The target is the bacterial ribosomal silencing factor RsfS, and the binder is a nanobody of 124 residues.

Target sequence: MNNLDIAKAIGKAAQDKKASRLVIQDLRNRSDICDYQVVCSASSDRQTQAICSSIEEYLKKNLQVRPIAIEGKQTGHWILIDYGSVIVHVFLEEIRDYYALEDLWSDADLVHLED

Starting nanobody: QVQLQESGGGLVQAGESLRLSCAASGGTSDIYTMGWFRQAPGKEREFVASIVVNNGRTYAMDFVKGRFTISRDNSKNTLYLQMNSLKPEDTAVYYCAALQILLSSRRLKVEDYWGQGTQVTVSS

This is the structural model for those sequences.
């Protein structure tokens, strides 16, 4: 299972719960932290939590992949899902704008979903 | 440790302007973003606007778009909020915030710093 397939599956599962501003950055030549970073957002903490659950369930069911760690799900303001070489961030919209994590690697290539 | 000090608040009439300042001191070289939040009496603190230090990209909430402008003077480590066409609903305590992000061996470490706030009161 390659990390691009994992990143795309995450994106699909996030879209199924109507995540906003979904971005997948290819960091393989930019960072030692991960190969791909997925960033998306939602307007409520319940929706961020639903997105996180959709990602977990979809990857478990379809790819048999489980996260190493999940942080922040209880509050739903900033959820970090660690899939090893793929890192996922699910934010409340305004928290995302303050953190601006995708700007850390603003020159990274973007992965586009076919749907 | 980053320390933030706001200034420039006060009492103004509707339609007037104010410029808020936030001076950052301490370990400021690692600040990634700076922003303004506000809290009106009896309401939760809400995001107003932010700026990414490295590239100057800004974000602002729709309710202030066109009226408020965020900017930063890199040489003075000072954040500004220019507030034009003020309305009574802009009355709040305005807080400066700074975010440090440290990248360490597959982990993001995030540190939030906040000022004590400056009161803005807009009368009709």
């Amino acid at each position: 299972m390659n990390n691009l397939d994992i990143a795309k599956a995450i994106g699909k599962a996030a879209q199924d719960k109507k995540a906003s501003r979904l971005v997948i950055q290819d960091l393989r030549n930019r960072s030692d932290i991960c190969d791909y970073q997925v960033v998306c957002s939602a307007s409520s903490d319940r929706q961020t939590q639903a997105i996180c659950s959709s990602i977990e369930e979809y990857l478990k069911k379809n790819l048999q992949v489980r996260p190493i760690a999940i942080e922040g799900k209880q509050t739903g303001h900033w959820i970090l899902i660690d899939y090893g070489s793929v890192i996922v961030h699910v934010f409340l919209e305004e928290i995302r704008d303050y953190y601006a994590l995708e700007d850390l690697w603003s020159d990274a290539d973007l992965v586009h979903l076919e749907d | 440790q980053v320390q933030l000090q706001e200034s420039g608040g006060g009492l103004v009439q509707a339609g007037e302007s104010l410029r808020l300042s936030c001076a950052a001191s301490g370990g400021t070289s690692d600040i990634y973003t700076m922003g303004w939040f506000r809290q009106a009496p009896g309401k939760e603190r809400e995001f107003v606007a932010s700026i990414v230090v490295n590239n100057g990209r800004t974000y602002a909430m729709d309710f202030v778009k066109g009226r408020f402008t965020i900017s930063r003077d890199n040489s003075k480590n000072t954040l500004y909020l220019q507030m034009n066409s003020l309305k009574p609903e802009d009355t709040a305590v305005y807080y400066c915030a700074a975010l440090q992000i440290l990248l360490s061996s597959r982990r993001l470490k995030v540190e939030d710093y906040w000022g004590q706030g400056t009161q803005v009161t807009v009368s009709s």

Numbering runs sequentially along each chain and follows no antibody scheme. All structures and effects described here come from a prediction model, and real binding may differ.

The site centers on the target's largely helical stretch from Glu94 to Leu104, with Ile33, Trp78 and Trp105 nearby. The nanobody meets it with all three CDR loops and part of its framework. Each candidate is built from, and compared with, the template: the best design so far, initially the starting nanobody.

Owing to S50K in CDR2, the complex is predicted to weaken sharply. The binder's Ser50 hydrogen-bonds to the backbone of target Asp97 and lies against Tyr98, whereas the lysine variant has no reliable binding position. A long, charged side chain probably cannot fit this close to the helix.

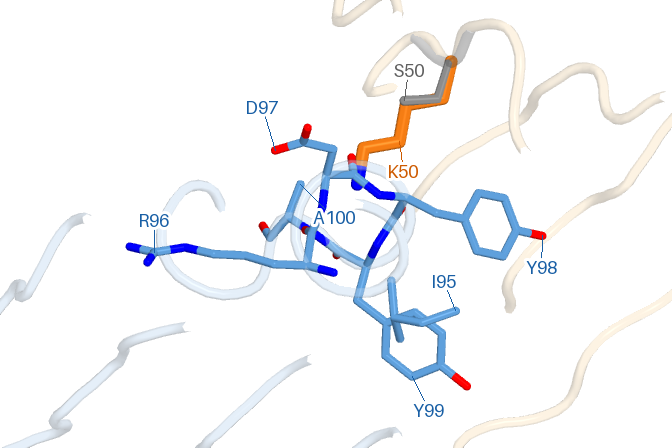
S50K laid onto the template's pose near target Asp97 and Tyr98, with the old side chain gray, the new one orange and target residues blue. Throughout, dashed lines are the polar contacts of just the one model drawn; a bond that most other predictions lack is treated as absent in the text.

Introduced into CDR3, L99V gives a predicted affinity that is greatly improved. Valine keeps leucine's packing against target Tyr98 and Tyr99, though the backbone hydrogen bond to Tyr98 goes, as does the contact of binder Tyr59 with target Ala100. The binder's Asp112 now packs against Tyr99, suggesting that the shorter side chain lets that ring settle against the loop. This candidate becomes the template.

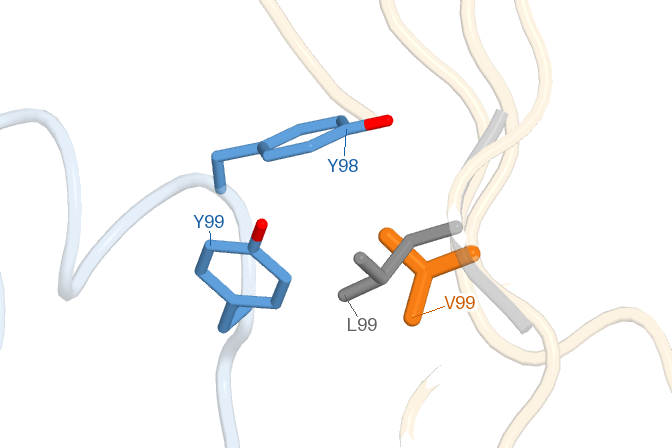
L99V beside target Tyr98 and Tyr99.

Against the target, V99L+D112R makes for a far worse binder in the model. No dependable complex emerges. The pair restores the longer leucine and removes the aspartate that hydrogen-bonds to and packs against target Tyr99, so both replacements may disturb the same ring.

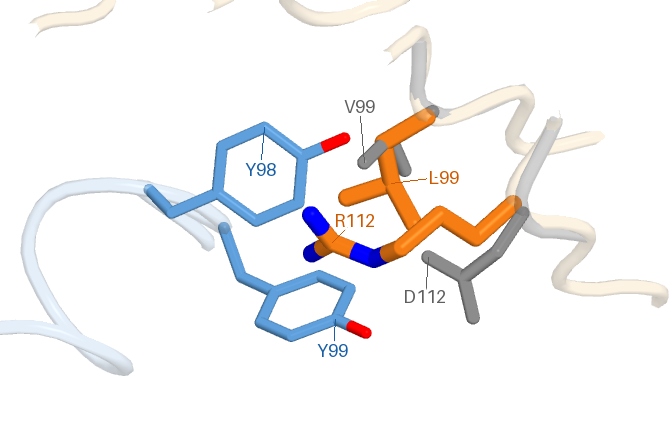
V99L+D112R laid onto the template's pose at target Tyr98 and Tyr99.

With A98S+V110T in CDR3, the modelled complex strengthens. Binder residue 98 keeps its backbone hydrogen bond to target Tyr98, and Thr110 rests on target Trp78 and Tyr99 as valine does. Contact with target Ile33 passes from binder Leu108 to Leu103. The added hydroxyls may suit partly exposed positions, but the contacts single out neither replacement. Both enter the template.

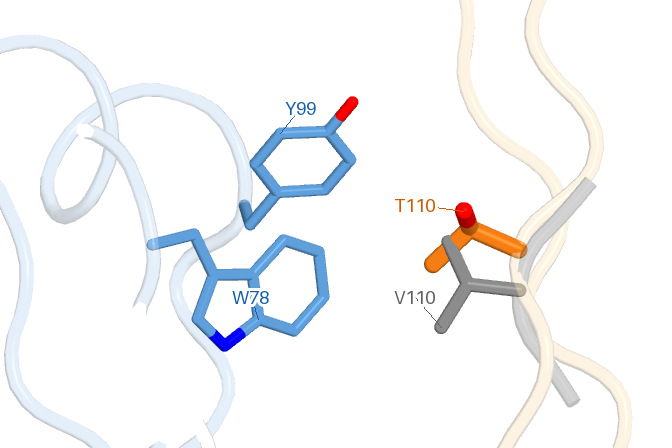
V110T beside target Trp78 and Tyr99.

On its own, V99L lowers the predicted affinity. Leucine regains the backbone hydrogen bond to target Tyr98, but binder Asp112 stops packing against Tyr99. This mirrors the earlier exchange and suggests that the fit around the ring matters more than that bond. Val99 stays.

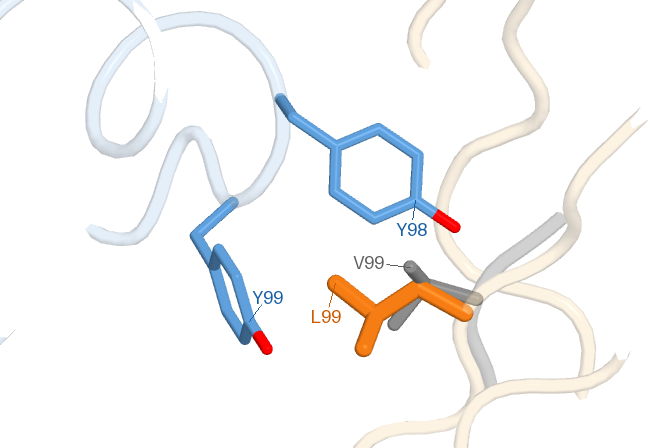
V99L beside target Tyr98 and Tyr99.

S98Q+L103S in CDR3 makes for a worse predicted binder. Gln98 preserves the backbone bond to target Tyr98, but Ser103 gives up leucine's hold on target Ile33 and Trp105. Binder Arg107 gains a salt bridge to Asp82, and Leu108 reaches Ile33 and Leu104, evidently without compensating. Lost hydrophobic cover is a plausible cause, although the glutamine may contribute.

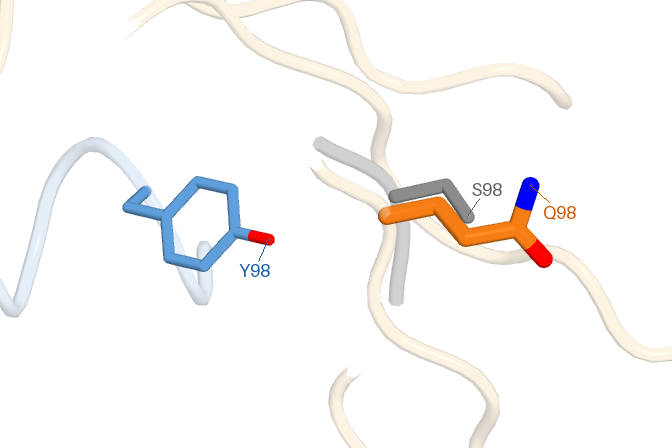
S98Q beside target Tyr98.

Owing to V52T in CDR2, the computed complex weakens. Valine only grazes target Ala100 and Asp103, and threonine only Ala100. The larger changes lie elsewhere: binder Thr33 gains packing on target Tyr98, but Phe47 and Ser50 lose their contacts with target Asp97, and Tyr32 its contact with Asp103. A polar group here seems to shift how the nanobody sits.

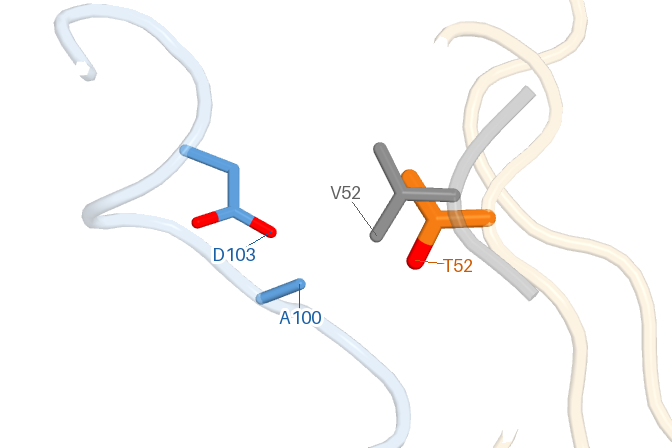
V52T near target Ala100 and Asp103.

Introduced into CDR3, S98T leaves the predicted affinity about the same. The bond to target Tyr98 comes from the backbone and persists, so the extra methyl appears to matter little. The template keeps serine.

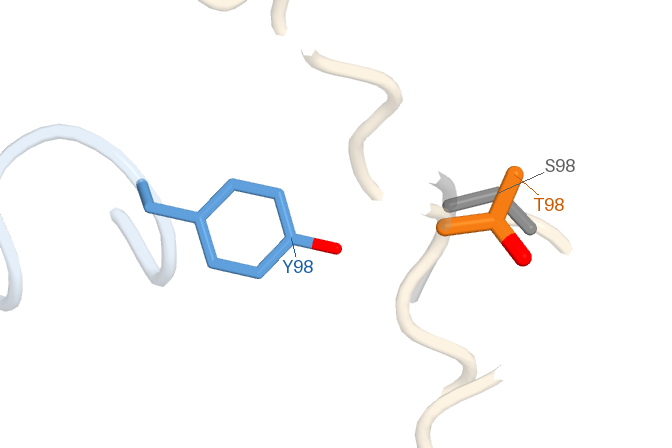
S98T beside target Tyr98.

Against the target, Y32H in CDR1 makes for a better modelled binder. Tyrosine hydrogen-bonds to the backbone of target Ala100 and Leu104; histidine bonds to that of Tyr99 and Ala100 while still packing on Asp103 and Leu104. Binder Asn55 also gains a hydrogen bond to Asp103. The smaller polar ring probably matches this stretch of backbone better, and His32 joins the template.

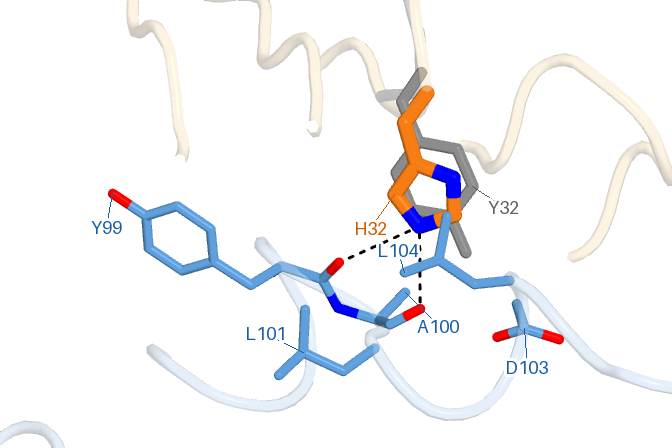
Y32H among target Tyr99, Ala100, Asp103 and Leu104.

With V99M+L108W in CDR3, the complex is expected to weaken greatly. Methionine still touches target Tyr98 and Tyr99, but binder Asp112 loses its packing on Tyr99, as it does with leucine. Trp108 abandons leucine's partner, target Leu101, for Trp78, Leu80 and His89. Either increase in size could be responsible.

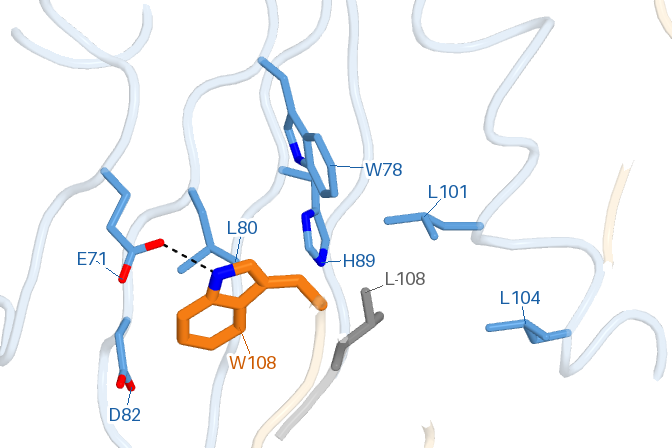
L108W near target Trp78, Leu80, His89 and Leu101.

Placed in CDR3, R106N gives a predicted affinity that is essentially conserved. Arginine and asparagine both only brush target Asp32 and Ile33, so the positive charge seems to contribute little. The template is unchanged.

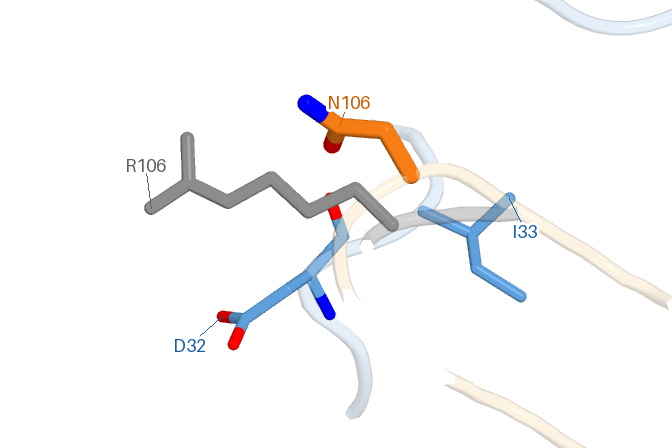
R106N near target Asp32 and Ile33.

G35W+V99Y makes for a much worse binder by prediction. The model cannot place this candidate with confidence. Gly35 in the binder's CDR1 lies at the edge of target Tyr98, and Val99 packs on Tyr98 and Tyr99, so large rings at these positions probably crowd the space the target's tyrosines need.

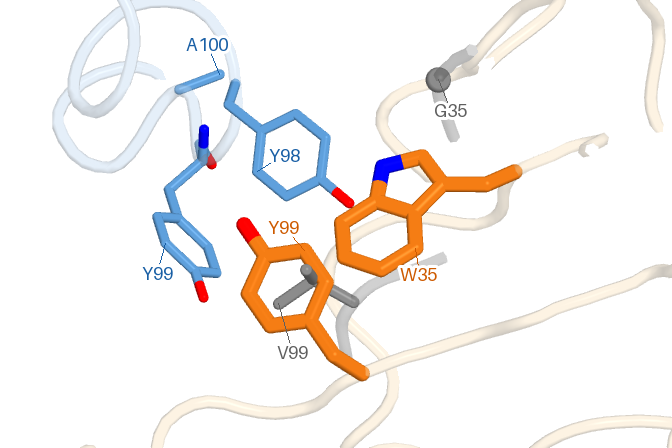
G35W+V99Y around target Tyr98, Tyr99 and Ala100.

Under Y59W in CDR2, the modelled complex holds about as before. Tryptophan keeps the packing on target Asp97, adds Ala100, and trades tyrosine's hydrogen bond to Asp103 for one to Asp97. Binder Arg57 and Arg106 gain packing on target Asp103 and Asp32, respectively. These changes bring no clear benefit, and Tyr59 stays.

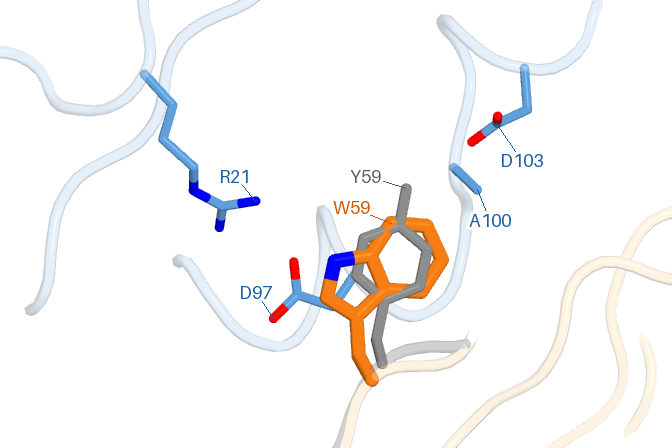
Y59W beside target Asp97, Ala100 and Asp103.

Introduced into the binder, R106Q gives much the same predicted affinity. Glutamine skims target Ile33 and loses arginine's faint contact with Asp32, again consistent with a peripheral position. It is not carried forward.

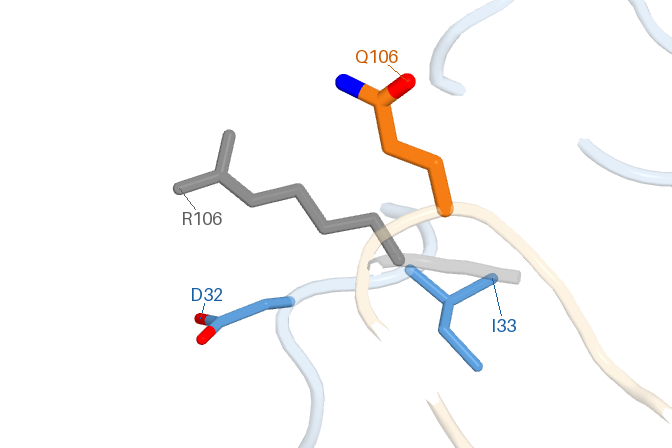
R106Q near target Asp32 and Ile33.

Against the target, R57N in CDR2 makes for an essentially unchanged binder in the model. The salt bridge to target Asp103 becomes a hydrogen bond, suggesting that a neutral polar partner is enough for this carboxylate. The template retains Arg57.

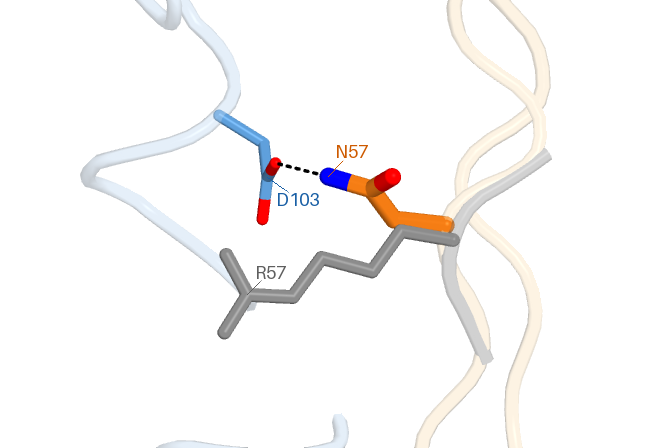
R57N beside target Asp103.

Owing to V52N+R106Y, the predicted complex weakens markedly. Asn52 hydrogen-bonds to target Asp103, where the template's valine packs, and Tyr106 settles against target Asp32. Binder Thr33 and Met61 gain packing, but His32 loses its contact with Asp103, and Phe47 and Ser50 lose theirs with Asp97. The resemblance to V52T points toward position 52, without clearing the tyrosine.

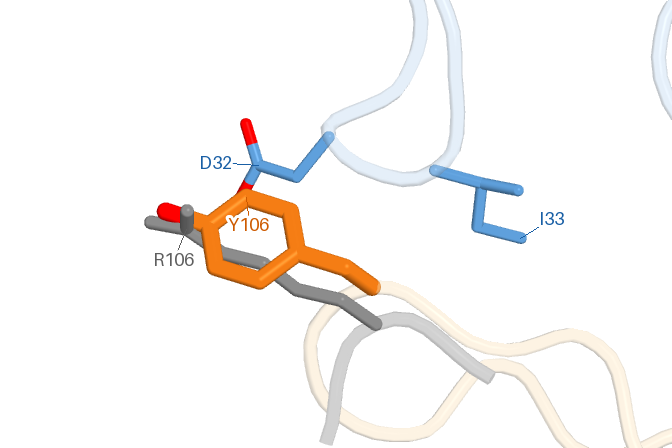
R106Y near target Asp32 and Ile33.

Introduced together, T33H+S50P gives a predicted affinity that is severely compromised. No convincing binding position remains. The binder's Thr33 in CDR1 and Ser50 in CDR2 hydrogen-bond to the backbone of target Tyr98 and Asp97, respectively. Both hydroxyls are removed, histidine adds bulk, and proline may distort its strand.

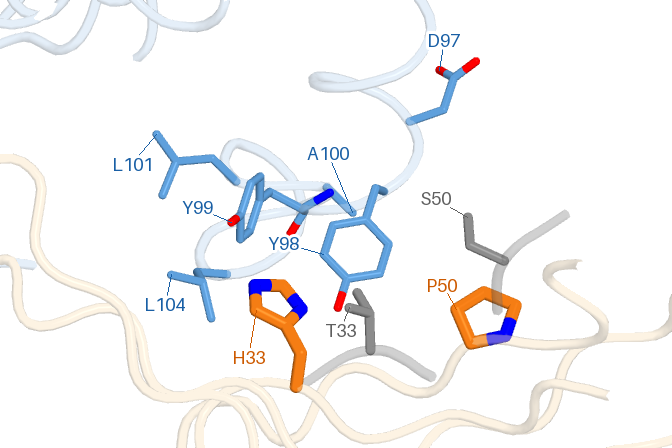
T33H+S50P along target Asp97, Tyr98, Tyr99 and Ala100.

R107P in CDR3 makes for a binder that is predicted to be about equal. Arginine makes only glancing contact with target Ile33, while proline packs on Glu71. Binder Leu103 trades target Ile33 for Leu104, and Leu108 gains Trp78. This part of the loop seems able to rearrange at little cost, and the template stands.

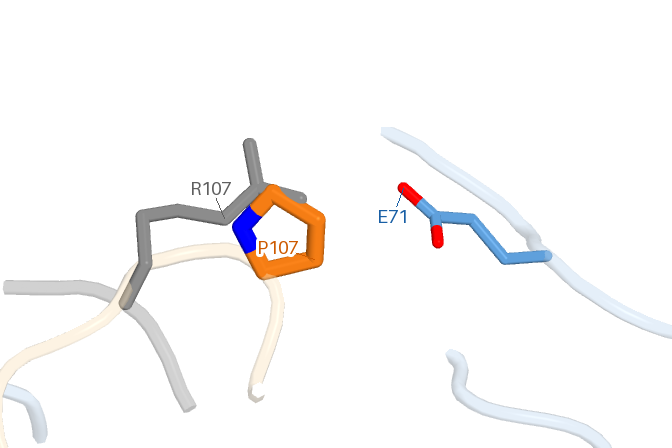
R107P beside target Glu71, with the template laid onto the new pose.

With H32F+V52H, the computed complex weakens greatly. Phe32 packs on target Ala100, Asp103 and Leu104, but its ring cannot make histidine's hydrogen bonds to the target backbone. His52 packs on Asp103 as valine does, yet binder Phe47 leaves Asp97 and Tyr59 loses its bond to Asp103. Binder Thr33 and Met61 gain packing, as with V52N+R106Y. Both the lost bonds and a shifted seating may contribute.

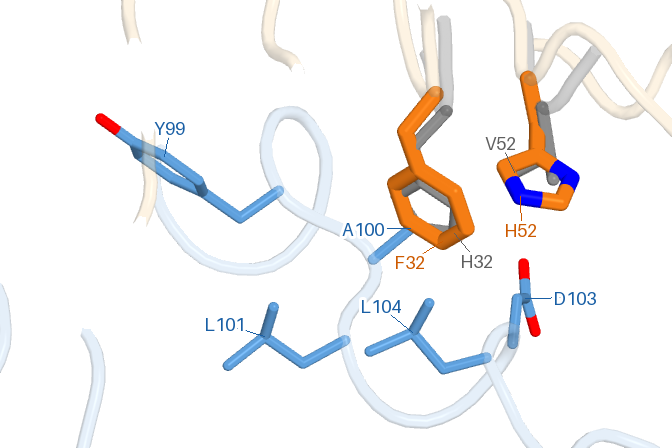
H32F+V52H near target Tyr99, Ala100, Asp103 and Leu104.

The best design overall carries Y32H+A98S+L99V+V110T. It is predicted to bind far better than the starting nanobody, and its interface is modelled with confidence.

Final nanobody: QVQLQESGGGLVQAGESLRLSCAASGGTSDIHTMGWFRQAPGKEREFVASIVVNNGRTYAMDFVKGRFTISRDNSKNTLYLQMNSLKPEDTAVYYCASVQILLSSRRLKTEDYWGQGTQVTVSS

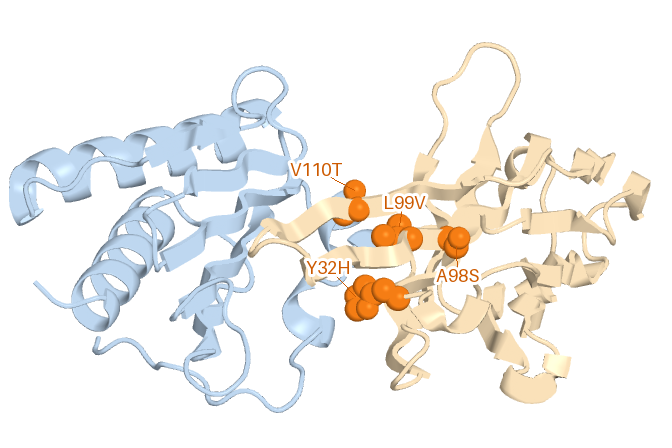
The whole final complex, with the target pale blue, the binder pale orange and the side chains that differ from the start as orange spheres.

The predictions favor a close fit around the target's Tyr98 and Tyr99. Tyr98 is surrounded by the binder's Phe37, Phe47, Ser50, Ala97 and Val99, and Tyr99 by Val99, Thr110 and Asp112. Compact valine is preferred to leucine at binder position 99, and every candidate with a larger residue there fares worse. Serine or threonine serves at 98, and Ser98 with Thr110 is favored as a pair.

Along the target's backbone from Asp97 to Ala100, the model favors modestly sized hydrogen-bonding side chains: the binder's His32, Thr33 and Ser50. Target Asp103 accepts either arginine or asparagine at binder position 57, and tyrosine or tryptophan works at 59, while 52 does best as nonpolar valine. The binder's Ile101, Leu103 and Leu108 cover the hydrophobic patch of target Ile33, Leu101, Leu104 and Trp105, and 106 and 107 tolerate some change.

The predictions argue against lysine at binder position 50, polar residues at 52 and long side chains at 99. Less certainly, since these changes come only in pairs, they also discourage bulk at 33, 35 or 108, phenylalanine at 32, proline at 50, serine at 103 and arginine at 112.